Antibody Fv variants against an actinomycete Rieske domain-containing protein

The target was a Rieske domain-containing protein from Actinomycetota.

Target sequence, whose residues appear below without a chain prefix: MQLIPLKDVHEGKAKRVEIEGLRIAVTYINGSVYAFSDMCTHANYALSEGPIHAEDLTIECWKHGAQFCLKTGQAISLPATRPMNTYQVEVIDGDVYVHLPQEGSP

Starting Fv, with heavy (HC) and light (LC) chains each numbered sequentially: VH: EVQLVESGGGLVQPGGSLRLSCAASGYTFIDYSTHWVRQAPGKGLEWVGMIHNRSGSTRFNPNFKDRFTISADTSKNTAYLQMNSLRAEDTAVYYCATSSIYITTAQYWGQGTLVTVSS VL: DIQMTQSPSSLSASVGDRVTITCKSSQSLYESGENKNHLAWYQQKPGKAPKLLIYWASTLQSGVPSRFSGSGSGTDFTLTISSLQPEDFATYYCQQDKYKADTFGQGTKVEIK

All structures and outcomes here were computed, and none was measured.

1. HC H52F + HC S100D was predicted to leave the Fv an equally good binder. In CDR-H2, HC Phe52 gave up the histidine's hydrogen bond to the target's Trp62 backbone but lay along more of the Trp62–Gly65 stretch, perhaps an even trade. HC position 100 in CDR-H3 made no lasting contact either way. Neither mutation was kept.

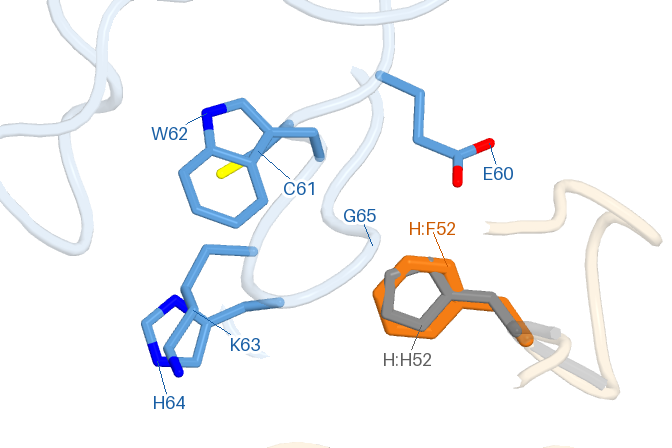
HC H52F beside target Trp62 to Gly65, with the old side chain gray, the new one orange and target residues blue. Each close-up shows one of several predicted models, with close polar atoms joined by dashes; some don't hold up in repeat predictions, and the text doesn't count them.

2. HC H52Y + LC E31Y was computed to be favorable for binding. HC Tyr52 covered Trp62–Gly65 and hydrogen-bonded to the backbone of Trp62, Lys63 and His64, probably because it pairs a broad ring with a hydroxyl. In CDR-L1, LC Tyr31 preserved the glutamate's bond to the Asn44 backbone and its contact with Tyr45. Both mutations entered the parent sequence, their separate contributions unknown.

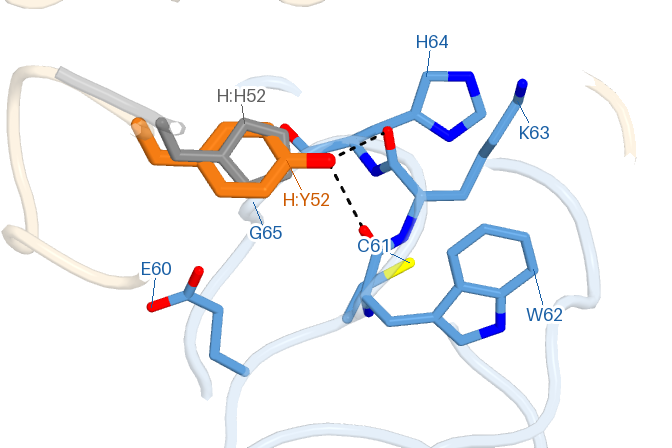
HC H52Y beside target Trp62, Lys63, His64 and Gly65.

3. With HC S55D + LC Y99L introduced, predicted affinity fell sharply. HC Ser55 in CDR-H2 had hydrogen-bonded to Glu60, on a target strand, while LC Tyr99 in CDR-L3 only grazed Trp62. The variant could not be placed reliably, so repulsion between aspartate and Glu60 remained a guess.

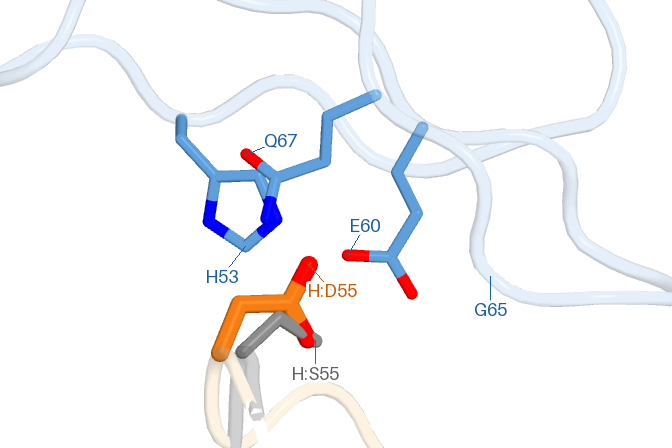
HC S55D near target His53 and Glu60, with the variant laid onto the earlier design's pose.

4. Against HC Y52R + LC E34G, the parent sequence was modelled as much the better binder. HC Arg52 formed a salt bridge with Glu60 but no longer lay against Trp62 and Lys63. LC Gly34 in CDR-L1 lacked the glutamate's hydrogen bonds to Tyr45 and His64. These losses apparently outweighed the new charge pair.

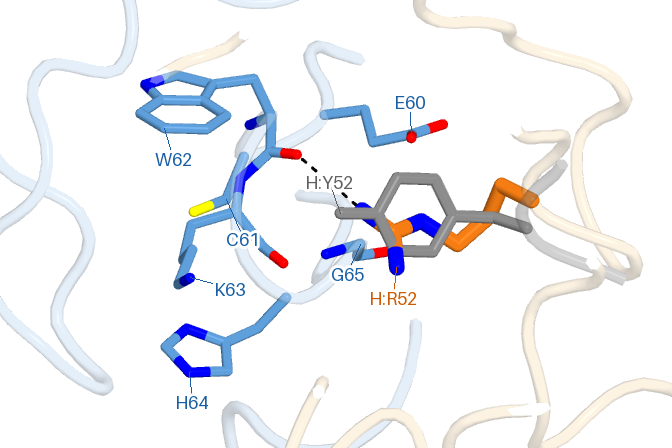
HC Y52R beside target Glu60 and Trp62 to Gly65.

5. Given HC Y102V + LC H38N, the variant was expected to fall far short of the parent sequence. HC Tyr102 in CDR-H3 had rested on Pro79, which the shorter valine hardly reached. In CDR-L1, LC Asn38 bonded to Lys63 where the histidine had bonded to Tyr45. Either change could have been costly.

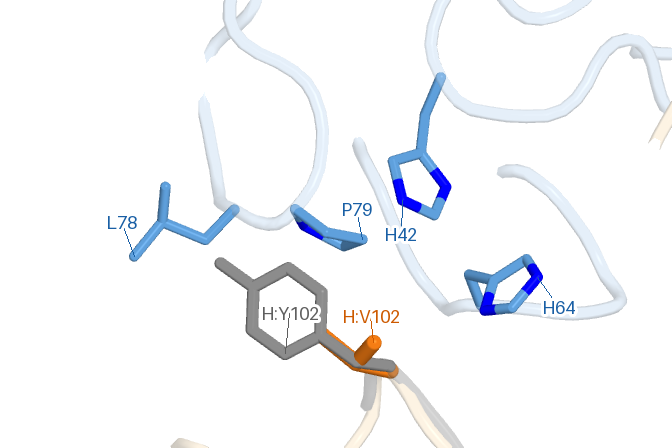
HC Y102V near target His64 and Pro79.

6. After HC Y52G + HC Y102R, the modelled Fv held the target more loosely than the parent sequence did. With no side chain, HC Gly52 lost all steady contact with Trp62–Gly65, while HC Arg102 still met Pro79. The missing ring was a plausible but untested cause.

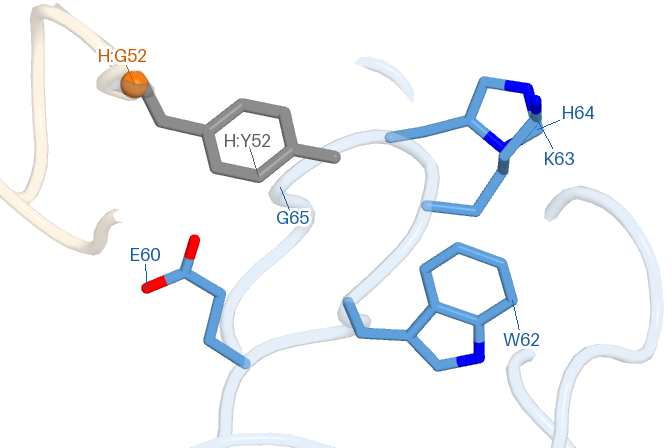
HC Y52G near target Trp62 to Gly65.

7. Swapping in HC S57F + LC H38I gave a much weaker predicted binder. HC Ser57 in CDR-H2 had hydrogen-bonded to His53 and Glu60, and LC His38 to Tyr45. Neither hydrophobic replacement could make such side-chain bonds, although the modelled complex was too uncertain to show new contacts.

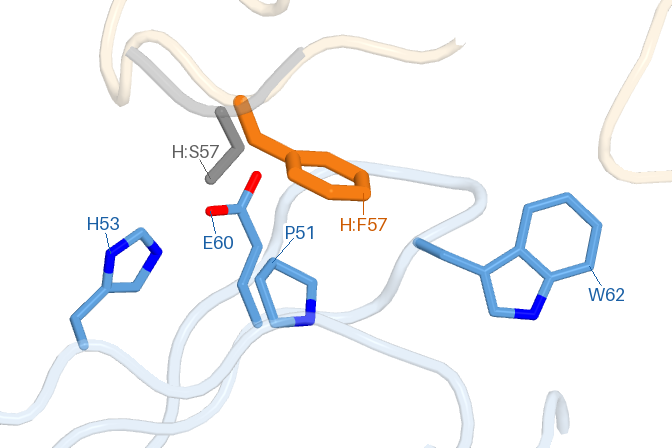
HC S57F near target Pro51, His53, Glu60 and Trp62.

8. LC G33E + LC Y99V was predicted to be neutral for binding. In CDR-L1, LC Gly33 had bonded to Asn44 through its backbone, and the glutamate both bonded to and leaned on that residue. LC Val99 stayed at the fringe of Trp62. Both positions seemed tolerant, but the parent sequence was retained.

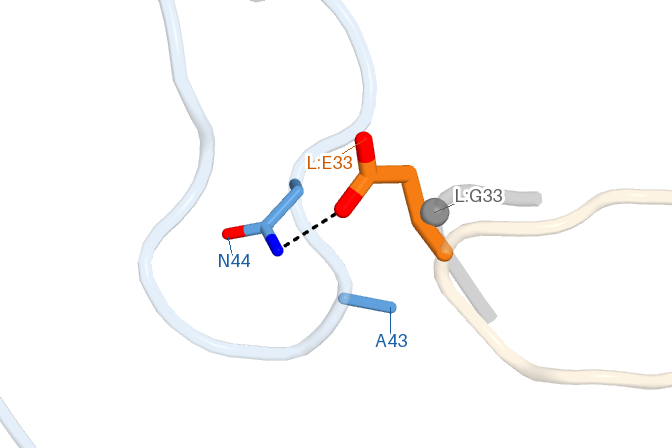
LC G33E beside target Ala43 and Asn44.

9. With HC T104D + LC Y31D introduced, computed affinity fell. In CDR-H3, HC Asp104 traded the threonine's close fit against Lys63 and His64 for a salt bridge and a hydrogen bond to them. LC Asp31 kept the tyrosine's partners, though LC Gly33 lost its bond to Asn44. The cost of shedding water from two carboxylates may have exceeded the gains.

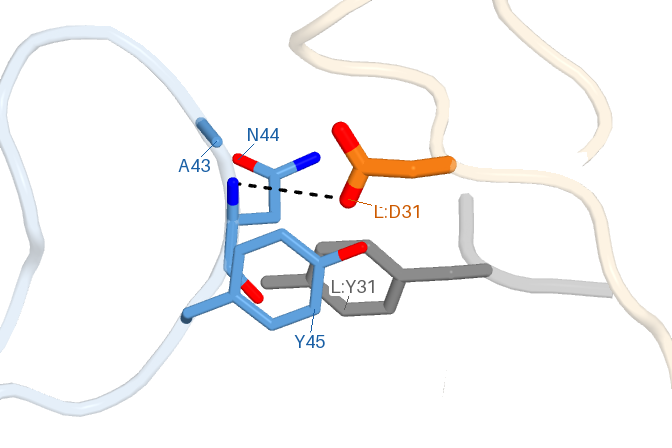
LC Y31D beside target Ala43, Asn44 and Tyr45.

10. Next to LC Y31L + LC K100H, the parent sequence was predicted to bind far better. LC Leu31 still touched Tyr45 but could not bond to the Asn44 backbone, and neighboring LC Gly33 and LC Glu34 also lost hydrogen bonds. In CDR-L3, LC His100 still bonded to Glu49 and met Trp62, but no longer lay along Glu49 as the lysine had. A loosened CDR-L1 network may have contributed.

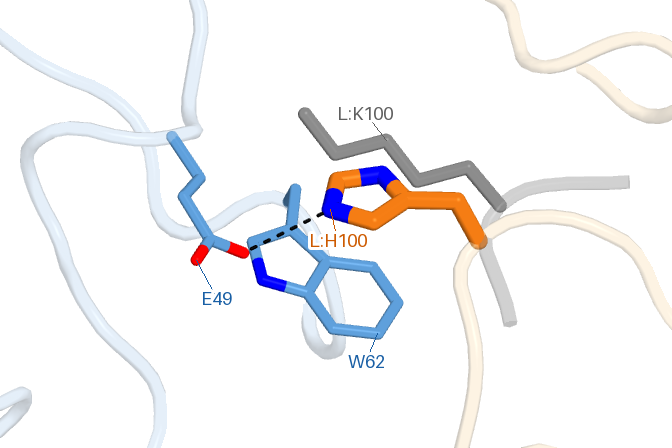
LC K100H beside target Glu49 and Trp62.

11. Given HC I101N + HC T104E, expected binding dropped far below that of the parent sequence. HC Ile101 in CDR-H3 had nestled against Leu78 and Pro79, a nonpolar patch that the asparagine only skimmed. HC Glu104 formed a salt bridge with Lys63 and bonded to His64, which apparently did not compensate.

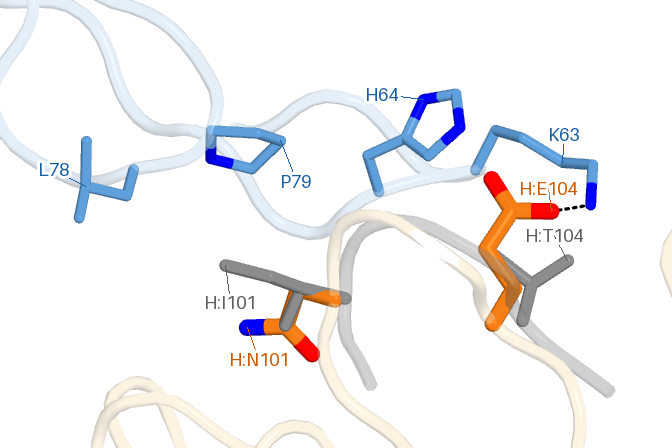
HC T104E + HC I101N near target Lys63, His64, Leu78 and Pro79.

12. After HC Y102L + LC Y31T, the predicted grip was much looser. HC Leu102 still rested on Pro79, and LC Thr31 on Tyr45. As in variant 10, however, LC positions 31 and 33 both lost their bonds to Asn44, suggesting that these mattered. A cost from removing the HC Tyr102 ring could not be excluded.

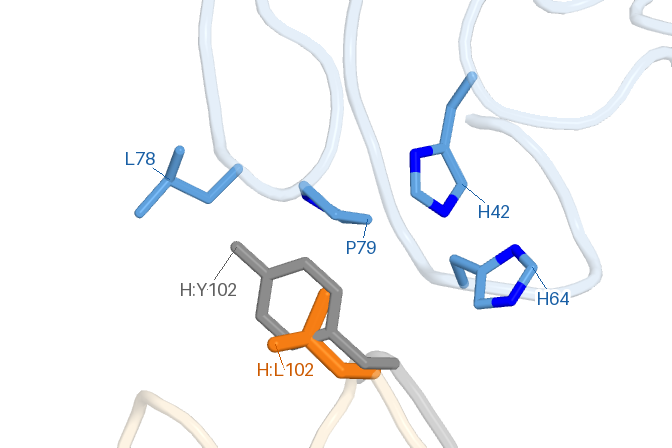
HC Y102L near target Leu78 and Pro79.

13. Swapping in LC D97E + LC Y99F left predicted binding about as strong as before. In CDR-L3, LC Glu97 lost the aspartate's salt bridge to Lys63 but kept its own backbone bond to that residue, so the bridge seemed dispensable. LC Phe99 remained marginal to Trp62. Neither mutation was carried forward.

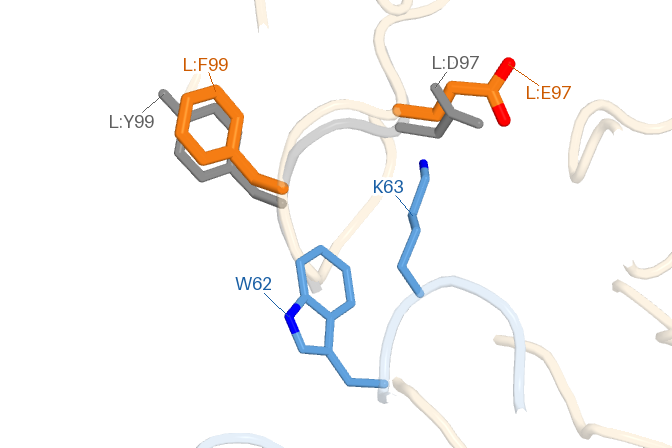
LC D97E + LC Y99F near target Trp62 and Lys63.

14. HC D31E + HC S57R was computed to be strongly unfavorable for binding. In CDR-H1, HC position 31 went from no lasting contact to just brushing Leu78. HC Arg57 pressed against Pro51, His53 and Glu60 without the serine's hydrogen bonds, and HC Tyr52 no longer lay against Trp62. Together with variant 7, this suggested that HC position 57 suited a small polar residue.

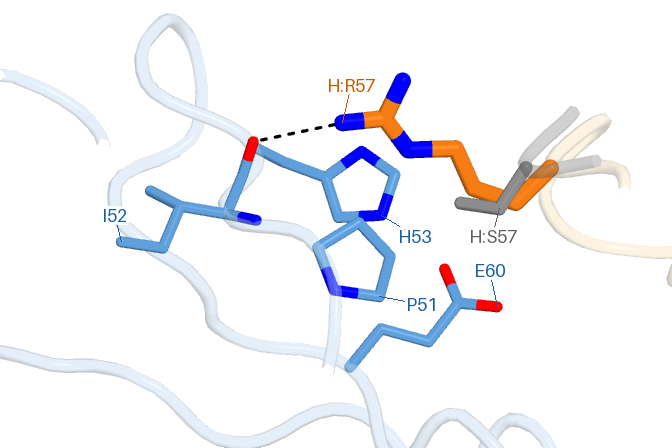
HC S57R beside target Pro51, His53 and Glu60.

15. With LC G33Y + LC Y99S introduced, predicted affinity rose. LC Tyr33 exchanged the glycine's backbone bond for contact with Ala43 and Asn44, and LC Tyr31 gained a bond to the Ala43 backbone. That bond had also appeared in the neutral variant 8, so the ring's added coverage was a likelier explanation. LC Ser99 stayed peripheral, though its effect was not isolated. Both mutations were kept.

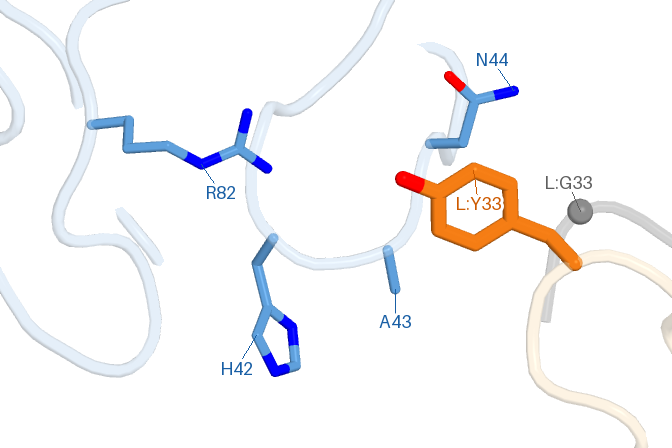
LC G33Y beside target Ala43 and Asn44.

Variant 15 was the best design, carrying HC H52Y + LC E31Y + LC G33Y + LC Y99S. It had a confidently modelled interface and was predicted to bind far better than the starting Fv.

Final sequence: VH: EVQLVESGGGLVQPGGSLRLSCAASGYTFIDYSTHWVRQAPGKGLEWVGMIYNRSGSTRFNPNFKDRFTISADTSKNTAYLQMNSLRAEDTAVYYCATSSIYITTAQYWGQGTLVTVSS VL: DIQMTQSPSSLSASVGDRVTITCKSSQSLYYSYENKNHLAWYQQKPGKAPKLLIYWASTLQSGVPSRFSGSGSGTDFTLTISSLQPEDFATYYCQQDKSKADTFGQGTKVEIK

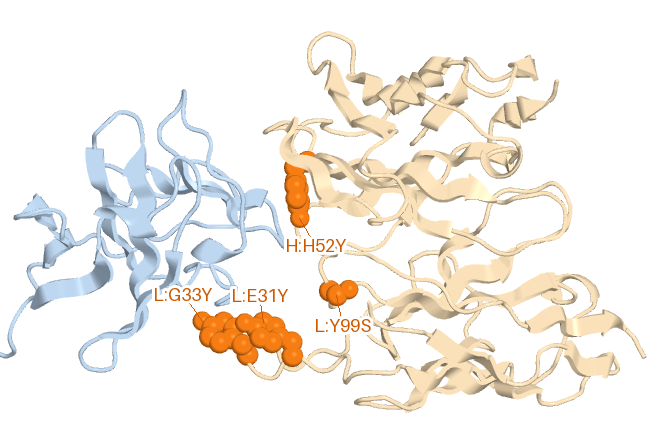
The final complex, with the target pale blue, the binder pale orange and side chains that differ from the start as orange spheres.

The predictions favored aromatic side chains that covered the target's loops, especially where they could also bond to exposed backbone: HC Tyr52 along Trp62–Gly65, and LC Tyr31 and LC Tyr33 over Ala43–Tyr45. They also favored keeping small hydroxyl side chains at HC Ser55 and HC Ser57 by Glu60, polar partners for Tyr45 at LC Glu34 and LC His38, and nonpolar cover for Leu78 and Pro79 from HC Ile101 and HC Tyr102. HC Arg59 and LC Lys100 flanked Trp62, and LC Asp97 held Lys63 through a backbone bond. LC position 99 tolerated several side chains.

The predictions argued against bulk at HC position 57, acids at HC positions 55 and 104, replacing HC Tyr102, and side chains at LC position 31 that could not bond to Asn44. No variant with a new salt bridge to Glu60 or Lys63 came out ahead. Because mutations were always tested in pairs, each of these preferences remained an inference.